# Substitutions in an antibody Fv against single-stranded DNA-binding protein

Target, single-stranded DNA-binding protein: MNAMNNFSVTGYICKDADVKNFDKAAIARFGIIIKHSERRGNETVTVSSILSLETWVKKEDTATLELLKKGKEVTVEGFFKPESYTKDGKNVMVLKNIATKVTPCVRDKKQDGPKEEKKKVSIQY

Starting Fv: VH: QVQLVESGGGVVQPGRSLRLSCAASGFSLYSGDMHWVRQAPGKGLEWVAVIFDVYDPKYYADSVKGRFTISRDNSKNTLYLQMNSLRAEDTAVYYCAREEELEFTLVYMMDIWGQGTMVTVSS VL: DIQMTQSPSTLSASVGDRVTITCRASQSVIDNLAWYQQKPGKAPKLLIYKASNLHSGVPLRFSGSGSGTEFTLTISSLQPDDFATYYCQQSYYEETFGQGTKVEIK

Predicted starting complex, target first:
Amino acid sequence: MNAMNNFSVTGYICKDADVKNFDKAAIARFGIIIKHSERRGNETVTVSSILSLETWVKKEDTATLELLKKGKEVTVEGFFKPESYTKDGKNVMVLKNIATKVTPCVRDKKQDGPKEEKKKVSIQY
Amino acid sequence: QVQLVESGGGVVQPGRSLRLSCAASGFSLYSGDMHWVRQAPGKGLEWVAVIFDVYDPKYYADSVKGRFTISRDNSKNTLYLQMNSLRAEDTAVYYCAREEELEFTLVYMMDIWGQGTMVTVSS
Amino acid sequence: DIQMTQSPSTLSASVGDRVTITCRASQSVIDNLAWYQQKPGKAPKLLIYKASNLHSGVPLRFSGSGSGTEFTLTISSLQPDDFATYYCQQSYYEETFGQGTKVEIK
């Protein structure tokens, strides 16, 4: 039985993934922008951070590779791969984030903006 | 300070086996992908094998596929190359090398190399 | 199998010369190309990664360019420390190296 080691995060792909190809598989390495709100006094401030990830995909899984393009909003599930070693008598820790599943994030459409179609005055929030 | 040190080279007869070791210090072998690259005397570099840090996928050059096996032991922070059915054309200096980790921008390059260990296959 | 072909195989040059080495891939490797320098009896040293980025500590006289199937390493003014053998390496597929270019003193 495996111990519990899972994460799930939603964010935007910050640039097209770096991909390396083999006969039946590819490895993709990418970053996602994660945002959260913090309260500071009477203000709410949005803070952004970048999470580095990697995933192995089967060669035929072109759908996953297309999700790893700049600007795509995705939900990533995976696990943490912590590494530790001794340097100069002290422990040093490096954390890798391994994606096991990447899915598109589906959200309600905004009722604003330049959507074509019949006249609708778009509202920017 | 990061370092890779190869050992286990020597002179062996064709058809025999040899196991090379690559001891890492200053970093974990599971923190990046590890490669073996060889160079025959007076010749250019030839990639031999890679083991990836996630799930341990392994890939080999066609010239060694089926004869060589790459592996690693986390408890000893050591990379191995098991070389079976050795041939004269396997005579080379064998290097282990590590890909550099860059934060979120991943690149595929070998920035840390060991000093190499010589393998000679002759009668 | 992807082949990497360097030219020339050997190049004689003097200190101060501009040196250009070409690497051609048998099919596109996008920009996943690195350049290495190797001196006799030493391990290779990374110079350029991702076609055009200088690795830390590499002198500014080194530069890389190209994408797809054609790549160039340039040394703008050759120094005594630059006499060595240079290899290109693609990593878009399973790694393959060019056959090397030896830069010799004229």
């Amino acid at each position: 039985m495996n111990a519990m080691n899972n994460f799930s995060v939603t964010g935007y792909i910050c640039k097209d993934a770096d991909v390396k190809n083999f006969d039946k598989a590819a490895i993709a390495r990418f970053g996602i922008i994660i945002k959260h709100s913090e309260r500071r006094g009477n203000e709410t401030v949005t803070v952004s951070s970048i999470l580095s990830l990697e995933t192995w995909v089967k060669k035929e899984d072109t759908a996953t590779l297309e999700l790893l393009k700049k600007g795509k909003e995705v939900t990533v599930e995976g696990f943490f791969k912590p590494e530790s070693y001794t340097k100069d008598g002290k422990n040093v820790m490096v954390l890798k984030n391994i994606a096991t599943k990447v899915t598109p994030c589906v959200r309600d459409k905004k009722q604003d903006g330049p959507k074509e179609e019949k006249k609708k005055v778009s509202i920017q929030y | 300070q990061v370092q890779l040190v190869e050992s286990g080279g020597g002179v062996v007869q064709p058809g025999r086996s040899l196991r090379l070791s690559c001891a890492a210090s200053g970093f974990s072998l599971y923190s990046g992908d590890m490669h073996w690259v060889r160079q025959a005397p007076g010749k250019g570099l030839e990639w031999v094998a890679v083991i990836f840090d996630v799930y341990d996928p392994k890939y080999y050059a066609d010239s060694v596929k089926g004869r060589f096996t790459i592996s690693r032991d986390n408890s000893k922070n050591t990379l191995y190359l098991q070389m079976n059915s050795l041939r004269a054309e396997d005579t080379a200096v064998y290097y282990c090398a590590r890909e550099e980790e860059l934060e979120f921008t991943l690149v595929y390059m070998m920035d840390i190399w060991g000093q190499g260990t010589m393998v000679t296959v002759s009668s | 199998d992807i082949q990497m072909t360097q030219s020339p195989s050997t190049l004689s040059a003097s200190v101060g010369d501009r040196v250009t080495i070409t690497c051609r891939a048998s099919q596109s490797v996008i920009d996943n190309l690195a350049w290495y320098q190797q001196k006799p009896g030493k391990a290779p040293k990374l110079l350029i990664y991702k076609a055009s980025n200088l690795h830390s500590g590499v002198p500014l006289r080194f530069s890389g360019s190209g994408s797809g199937t054609e790549f160039t390493l340039t040394i703008s003014s050759l120094q005594p420390d630059d006499f060595a053998t240079y290899y290109c390496q693609q990593s878009y597929y399973e790694e393959t190296f060019g056959q090397g270019t030896k830069v010799e003193i004229k």

Numbering is sequential along each chain. Antibody residues are labelled VH or VL, and all others belong to the target.

The site lay mostly on β-strands. Target residues D18 to D23 formed a largely polar stretch running from a strand into a loop, while F22, I27, W56, F79 and I98 offered hydrophobic surface. Charged side chains included K20, R29, K81 and K96, along with the acidic E54 and E83.

All structures and effects on binding were computed, not measured. Each mutant was compared with the parent sequence, meaning the best design up to that point.

## VH F104L and VL N32D

The modelled interface deteriorated with VH F104L in CDR-H3 and VL N32D in CDR-L1. VH F104 had rested against target I50, and VL N32 had grazed V19. The mutant could not be placed reliably, so its contacts were unknown. An added carboxylate near target D18 may have been unfavorable, but neither substitution was tested alone.

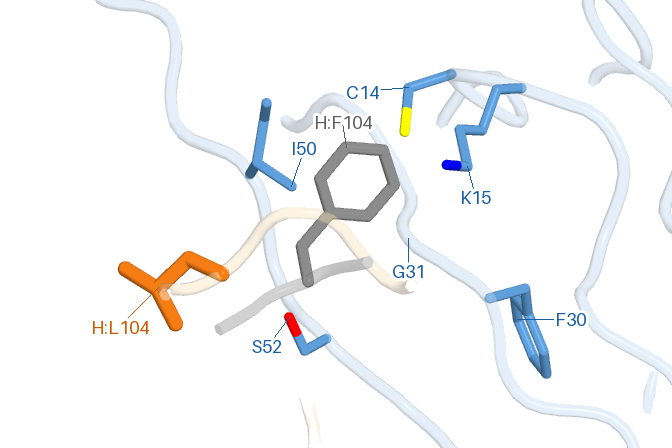
VH F104L near target I50 and S52, with the old side chain gray, the new one orange and target residues blue. Only one of the repeated predictions is pictured each time, with dashes for its possible hydrogen bonds; the text goes by what most predictions agree on, which may be fewer bonds.

## VH Y55F and VH T105V

Predicted binding was essentially unchanged by VH Y55F in CDR-H2 and VH T105V in CDR-H3, so the parent sequence stayed. Without its hydroxyl, the VH 55 ring still met target F79 but no longer W56. VH V105 lay against D18, which threonine had only brushed. A small loss and a small gain may have cancelled.

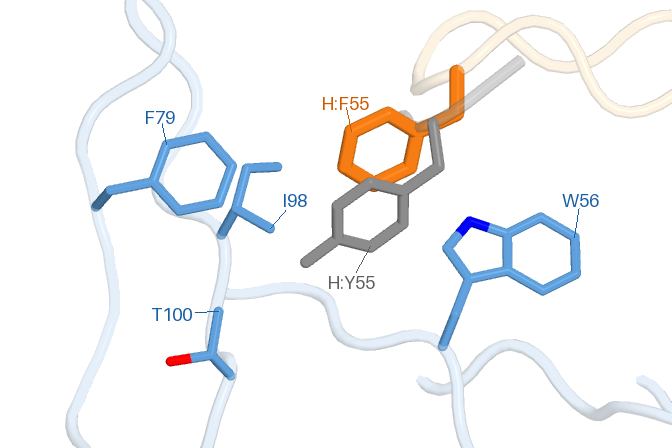
VH Y55F beside target W56, F79 and I98.

## VH V107T and VL E94S

VH V107T in CDR-H3 and VL E94S in CDR-L3 improved the modelled interface, and both were carried forward. VH T107 lightly touched target K15 and D18, where valine had made no steady contact. VL S94 kept the contact with F22 and added a backbone-to-backbone hydrogen bond with N21, although VL Y92 stopped packing against N21. The smaller serine may have let the two backbones pair more closely, but its share of the gain was not isolated.

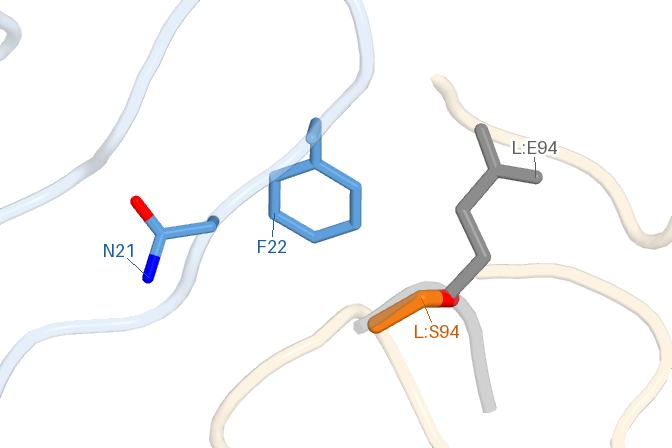
VL E94S with target N21 and F22.

## VH F27L and VH E101V

Combining VH F27L in CDR-H1 with VH E101V in CDR-H3 was predicted to impair binding. In the parent sequence, these residues only skimmed target Y85 and S52, respectively, and the mutant had no dependable pose. Such faint contacts did not explain the loss.

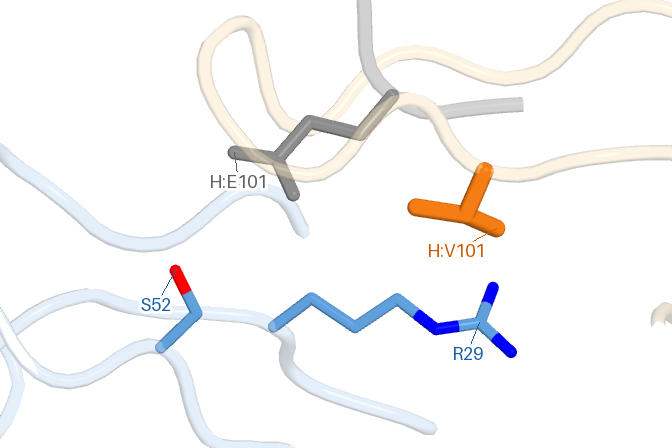
VH E101V near target R29 and S52.

## VH V54I and VL N32V

With VH V54I in CDR-H2 and VL N32V in CDR-L1, the modelled interface deteriorated, and the new pose was uncertain. VH V54 had sat against target I98, while VL N32 had hydrogen-bonded to D18 and the V19 backbone. A valine side chain cannot form those bonds, which offered one explanation. Crowding by the larger isoleucine was another.

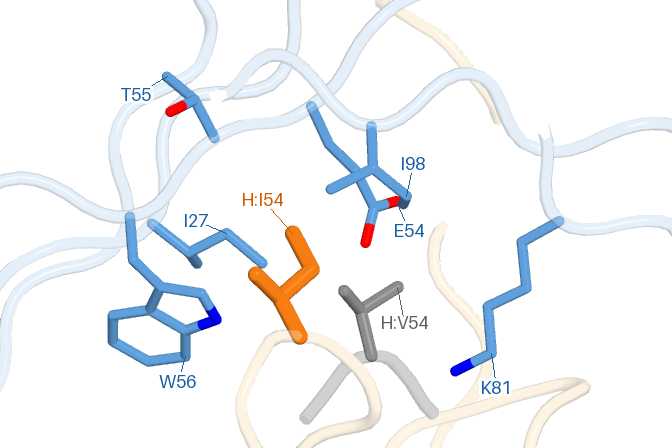
VH V54I among target W56, K81 and I98.

## VH E99D and VL Y92K

VH E99D in CDR-H3 and VL Y92K in CDR-L3 left predicted binding about level and were not kept. The shorter VH D99 lost the salt bridge to target K20. VL K92 retained the backbone pairing with N21 and hydrogen-bonded to the V19 backbone. The pose also shifted, forming salt bridges from VH D53 to K81 and from VH E101 to R29 while shedding some hydrophobic contacts. These exchanges apparently balanced.

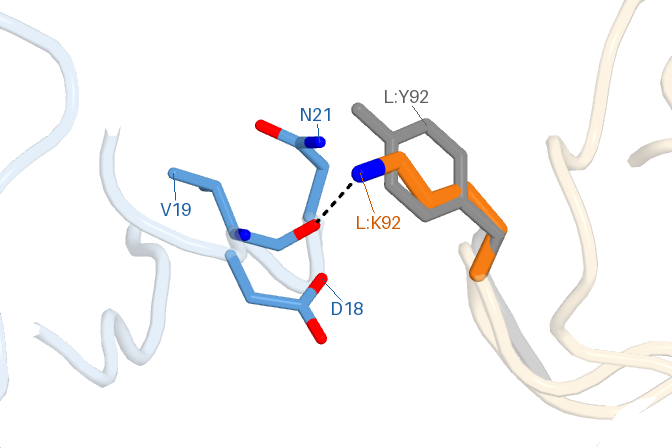
VL Y92K near target V19 and N21, with the old binder laid onto the new pose.

## VH S31Q and VH G32W

The neighboring CDR-H1 substitutions VH S31Q and VH G32W were predicted to impair binding severely. The VH S31 backbone had hydrogen-bonded to target K96, which VH G32 just reached. No trustworthy pose emerged for the mutant. Glycine fits tight spaces and permits unusual backbone angles, so a bulky tryptophan may have distorted the loop.

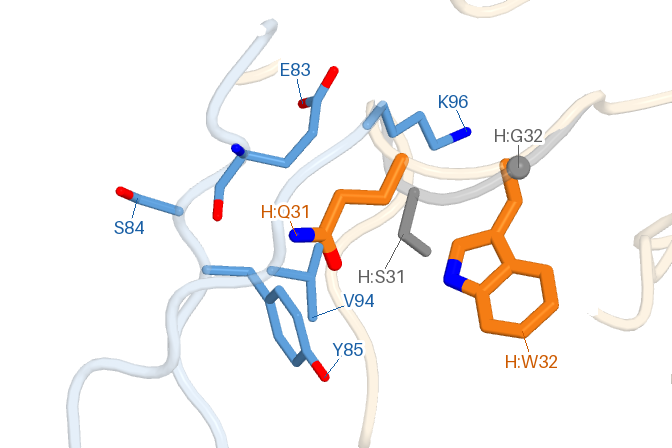
VH S31Q and VH G32W near target E83, V94 and K96, with the mutant laid onto the earlier design's pose.

## VH F104D and VL E95D

The modelled interface improved with VH F104D in CDR-H3 and VL E95D in CDR-L3, and this mutant became the parent sequence. Neither the old nor the new VH 104 residue held a steady target contact in this background, and VL D95 preserved the salt bridge to K20. Elsewhere, VH S31 gained contact with E83 and VL Y92 lost contact with V19. These changes did not clearly account for the gain.

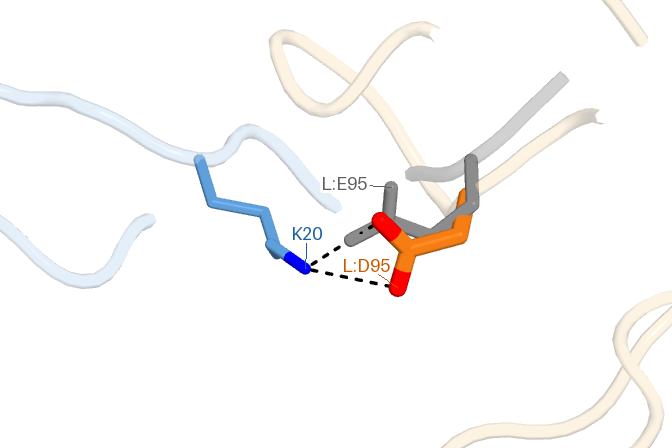
VL E95D beside target K20.

## VH Y55N and VL Y92D

A large loss of binding was predicted for VH Y55N in CDR-H2 with VL Y92D in CDR-L3. VH Y55 had leaned on target W56, whereas asparagine found no steady partner. VL D92 kept both backbone hydrogen bonds to N21. Since phenylalanine had been tolerated at VH 55, loss of the ring was the likelier cause, though the new VL charge could have contributed.

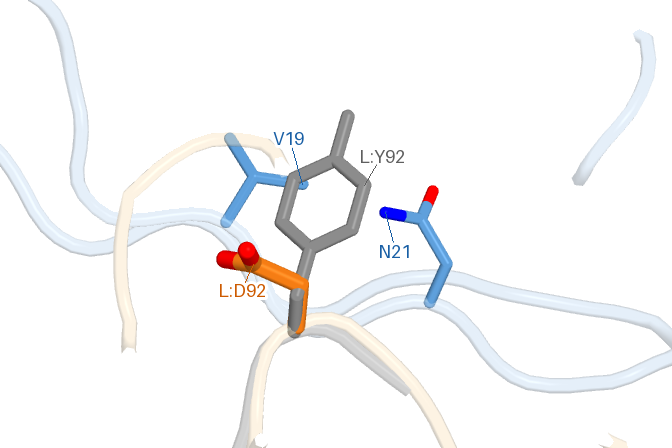
VL Y92D with target V19 and N21.

## VH D33W and VL Y92L

VH D33W in CDR-H1 and VL Y92L in CDR-L3 were predicted to impair binding. VH D33 had formed a salt bridge with target R29, despite lying near the like-charged E54. Tryptophan instead pressed against K20, I27 and R29. VL L92 retained the backbone bonds to N21, but VH Y55 lost W56 and VL N32 lost its hydrogen bond to D18. Extra bulk seemingly could not make up for the lost charge pair and these other contacts.

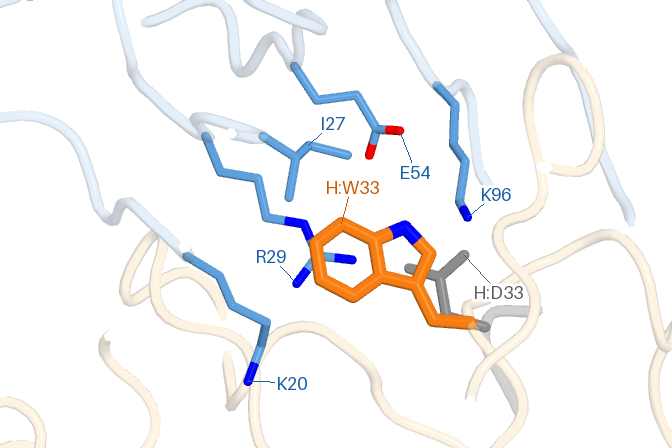
VH D33W among target K20, I27, R29 and E54.

## VH Y59M and VH Y108Q

The modelled interface deteriorated sharply with VH Y59M in CDR-H2 and VH Y108Q in CDR-H3. VH Y59 had contacted target F22 and W56, and VH Y108 had lain against R29. Flat rings suit both aromatic neighbors and arginine's planar end, and flexible replacements probably matched them less well. The mutant's own contacts could not be assigned with confidence.

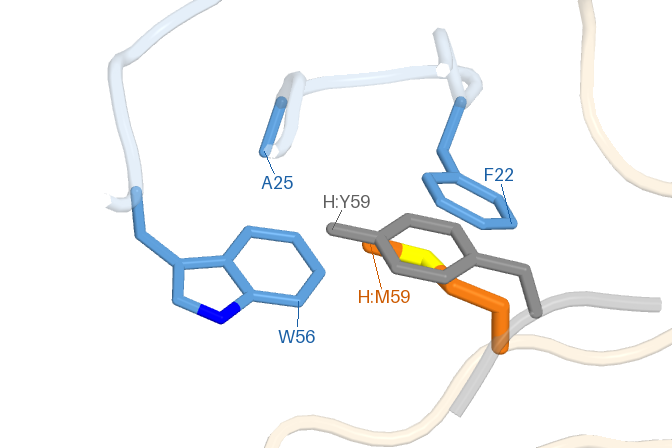
VH Y59M near target F22, A25 and W56.

## VH F52L and VL S91N

Pairing VH F52L in CDR-H2 with VL S91N in CDR-L3 greatly impaired predicted binding and left the pose unresolved. VH F52 had spanned target F22, I27 and W56, whereas VL S91 had only brushed V19 and K20. Leucine is hydrophobic too, but it may have been too small or differently shaped to cover that patch.

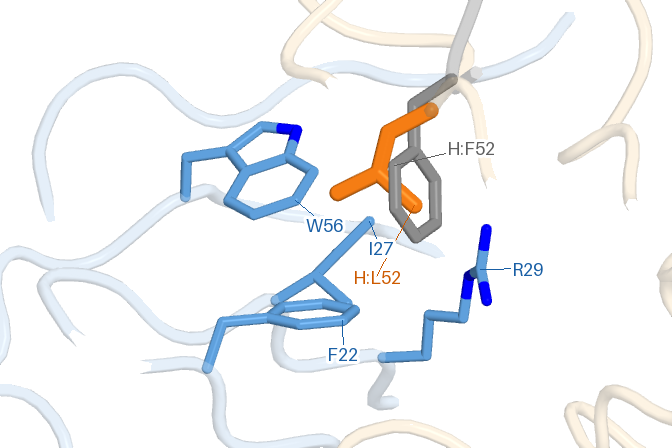
VH F52L near target F22, I27 and W56, with the mutant laid onto the earlier design's pose.

## VH F52L and VH E101Q

When VH F52L was combined with VH E101Q in CDR-H3, the modelled interface again deteriorated severely, with no reliable placement. VH E101 had made only a glancing contact with target S52. Two large losses sharing VH F52L pointed to the ring's fit against F22, I27 and W56, although that substitution was never made alone.

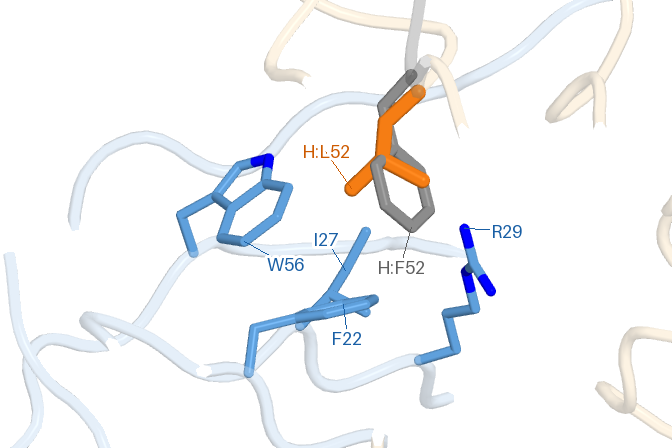
VH F52L with target F22, I27, R29 and W56.

## VH P57R and VL S91Y

VH P57R in CDR-H2 and VL S91Y in CDR-L3 were predicted to improve binding, and both entered the parent sequence. Arginine, with its long aliphatic stem, kept proline's contact with target W56. VL Y91 only grazed D18, V19 and K20. Elsewhere, VH S28 gained a hydrogen bond to E83, VH Y30 settled against E83, and VH D33 formed a salt bridge with K96. The like-charge encounter between VH D53 and E83 also disappeared. The benefit may therefore have been indirect, arising from better seating of the VH loops.

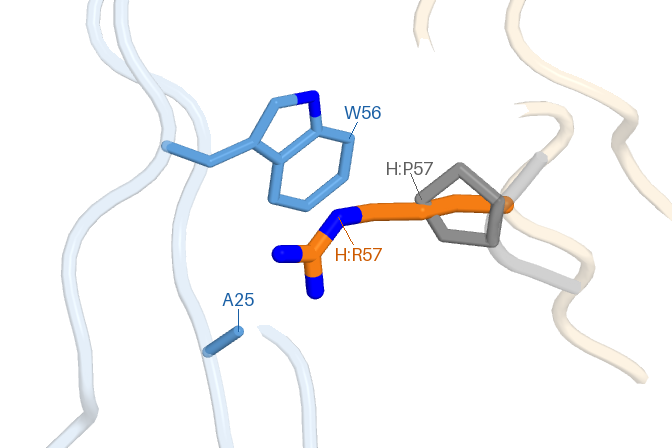
VH P57R beside target A25 and W56.

## VH S28R and VH Y55G

Predicted binding was heavily impaired by VH S28R in CDR-H1 with VH Y55G in CDR-H2. Serine had hydrogen-bonded to target E83 and nestled against Y85, but arginine merely brushed S84. Glycine gave up the ring's contacts with W56 and F79. Either loss could have mattered, and the result echoed the mutant carrying VH Y55N.

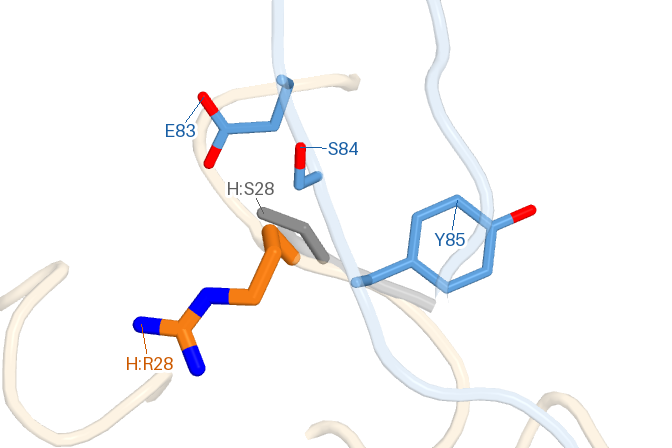
VH S28R near target E83, S84 and Y85.

## VH Y30K and VH L106Q

The modelled interface held roughly steady with VH Y30K in CDR-H1 and VH L106Q in CDR-H3, and neither was adopted. VH K30 kept the backbone hydrogen bond to target K81 but lost contact with E83, and the VH S28 bond to E83 also went. VH Q106 lost K15 but still covered F30, G31 and S52, adding a hydrogen bond to S52. Gains around S52 plausibly offset losses around E83.

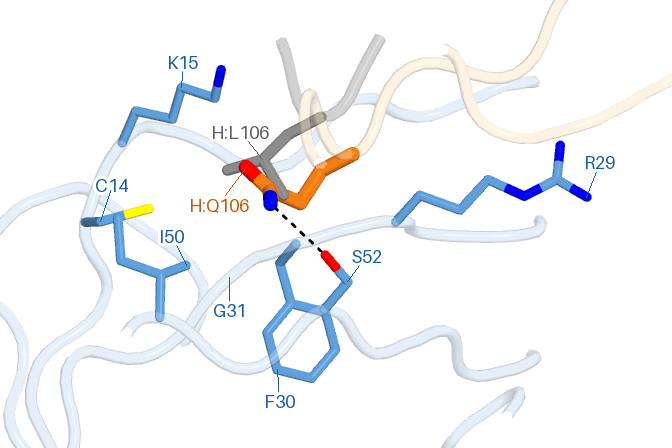
VH L106Q among target K15, F30, G31 and S52.

## VH Y108Q and VL S94L

VH Y108Q in CDR-H3 and VL S94L in CDR-L3 made the modelled interface deteriorate greatly. Local contacts did not explain this: VH Q108 stayed against target R29 and added a hydrogen bond to it, while VL L94 kept both N21 and F22. Farther away, however, VH S28 lost E83 and Y85, VH Y30 lost E83, and VH D53 approached the like-charged E83. Both mutants carrying VH Y108Q fared badly, suggesting that the tyrosine helped position the Fv.

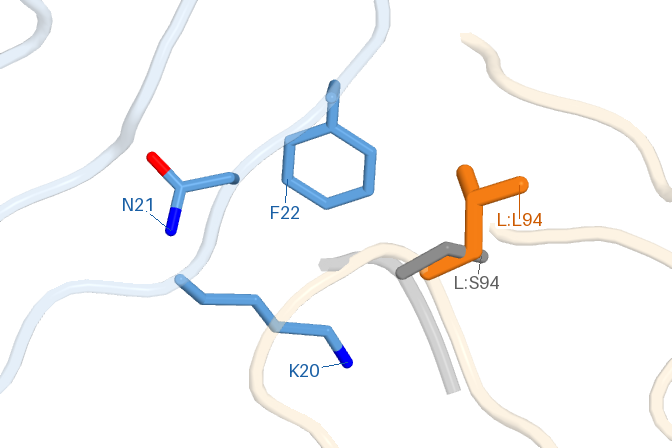
VL S94L with target K20, N21 and F22.

## The final design and what this target wants

The best design was the mutant that introduced VH P57R and VL S91Y. It also carried VH F104D, VH V107T, VL E94S and VL E95D. Its interface was modelled with confidence, and its predicted binding was far better than that of the starting Fv.

Final Fv: VH: QVQLVESGGGVVQPGRSLRLSCAASGFSLYSGDMHWVRQAPGKGLEWVAVIFDVYDRKYYADSVKGRFTISRDNSKNTLYLQMNSLRAEDTAVYYCAREEELEDTLTYMMDIWGQGTMVTVSS VL: DIQMTQSPSTLSASVGDRVTITCRASQSVIDNLAWYQQKPGKAPKLLIYKASNLHSGVPLRFSGSGSGTEFTLTISSLQPDDFATYYCQQYYYSDTFGQGTKVEIK

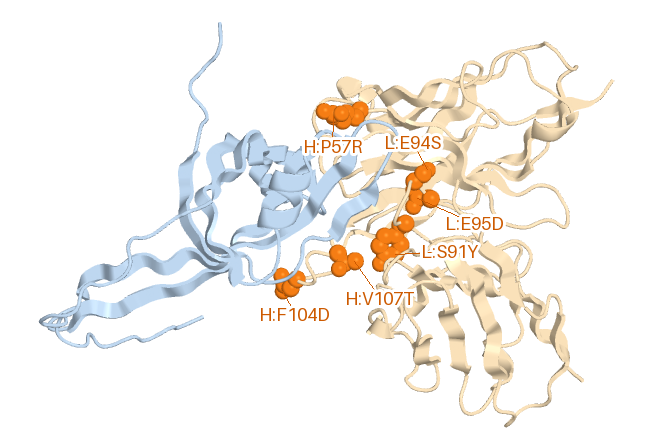
The whole final complex, with the target pale blue, the binder pale orange and side chains that differ from the start as orange spheres.

Because substitutions came in pairs, preferences at single positions remained inferences. The predictions most consistently favored aromatic rings: VH F52, VH Y55 and VH Y59 over target F22, I27, W56 and F79, and VH Y108 against R29. Phenylalanine also served at VH 55.

Around these rings, the favored design matched charges. VH D33, VH D53, VH E99 and VL D95 engaged the basic K20, R29, K81 and K96, while VL K50 paired with D18. Small polar residues supplied hydrogen bonds, from VH S28 to E83 and from VL N32 to the V19 backbone. VL 92 and VL 94 held N21 through their backbones, with serine favored at VL 94. There appeared to be more latitude at VH 30, VH 104, VH 105 and VH 106.

Overall, the predictions favored keeping the rings, charge pairs and backbone pairing, while avoiding non-aromatic replacements at VH 52, 55, 59 and 108, bulky residues at VH 28 and VH 31 to 33, and loss of the VL N32 amide.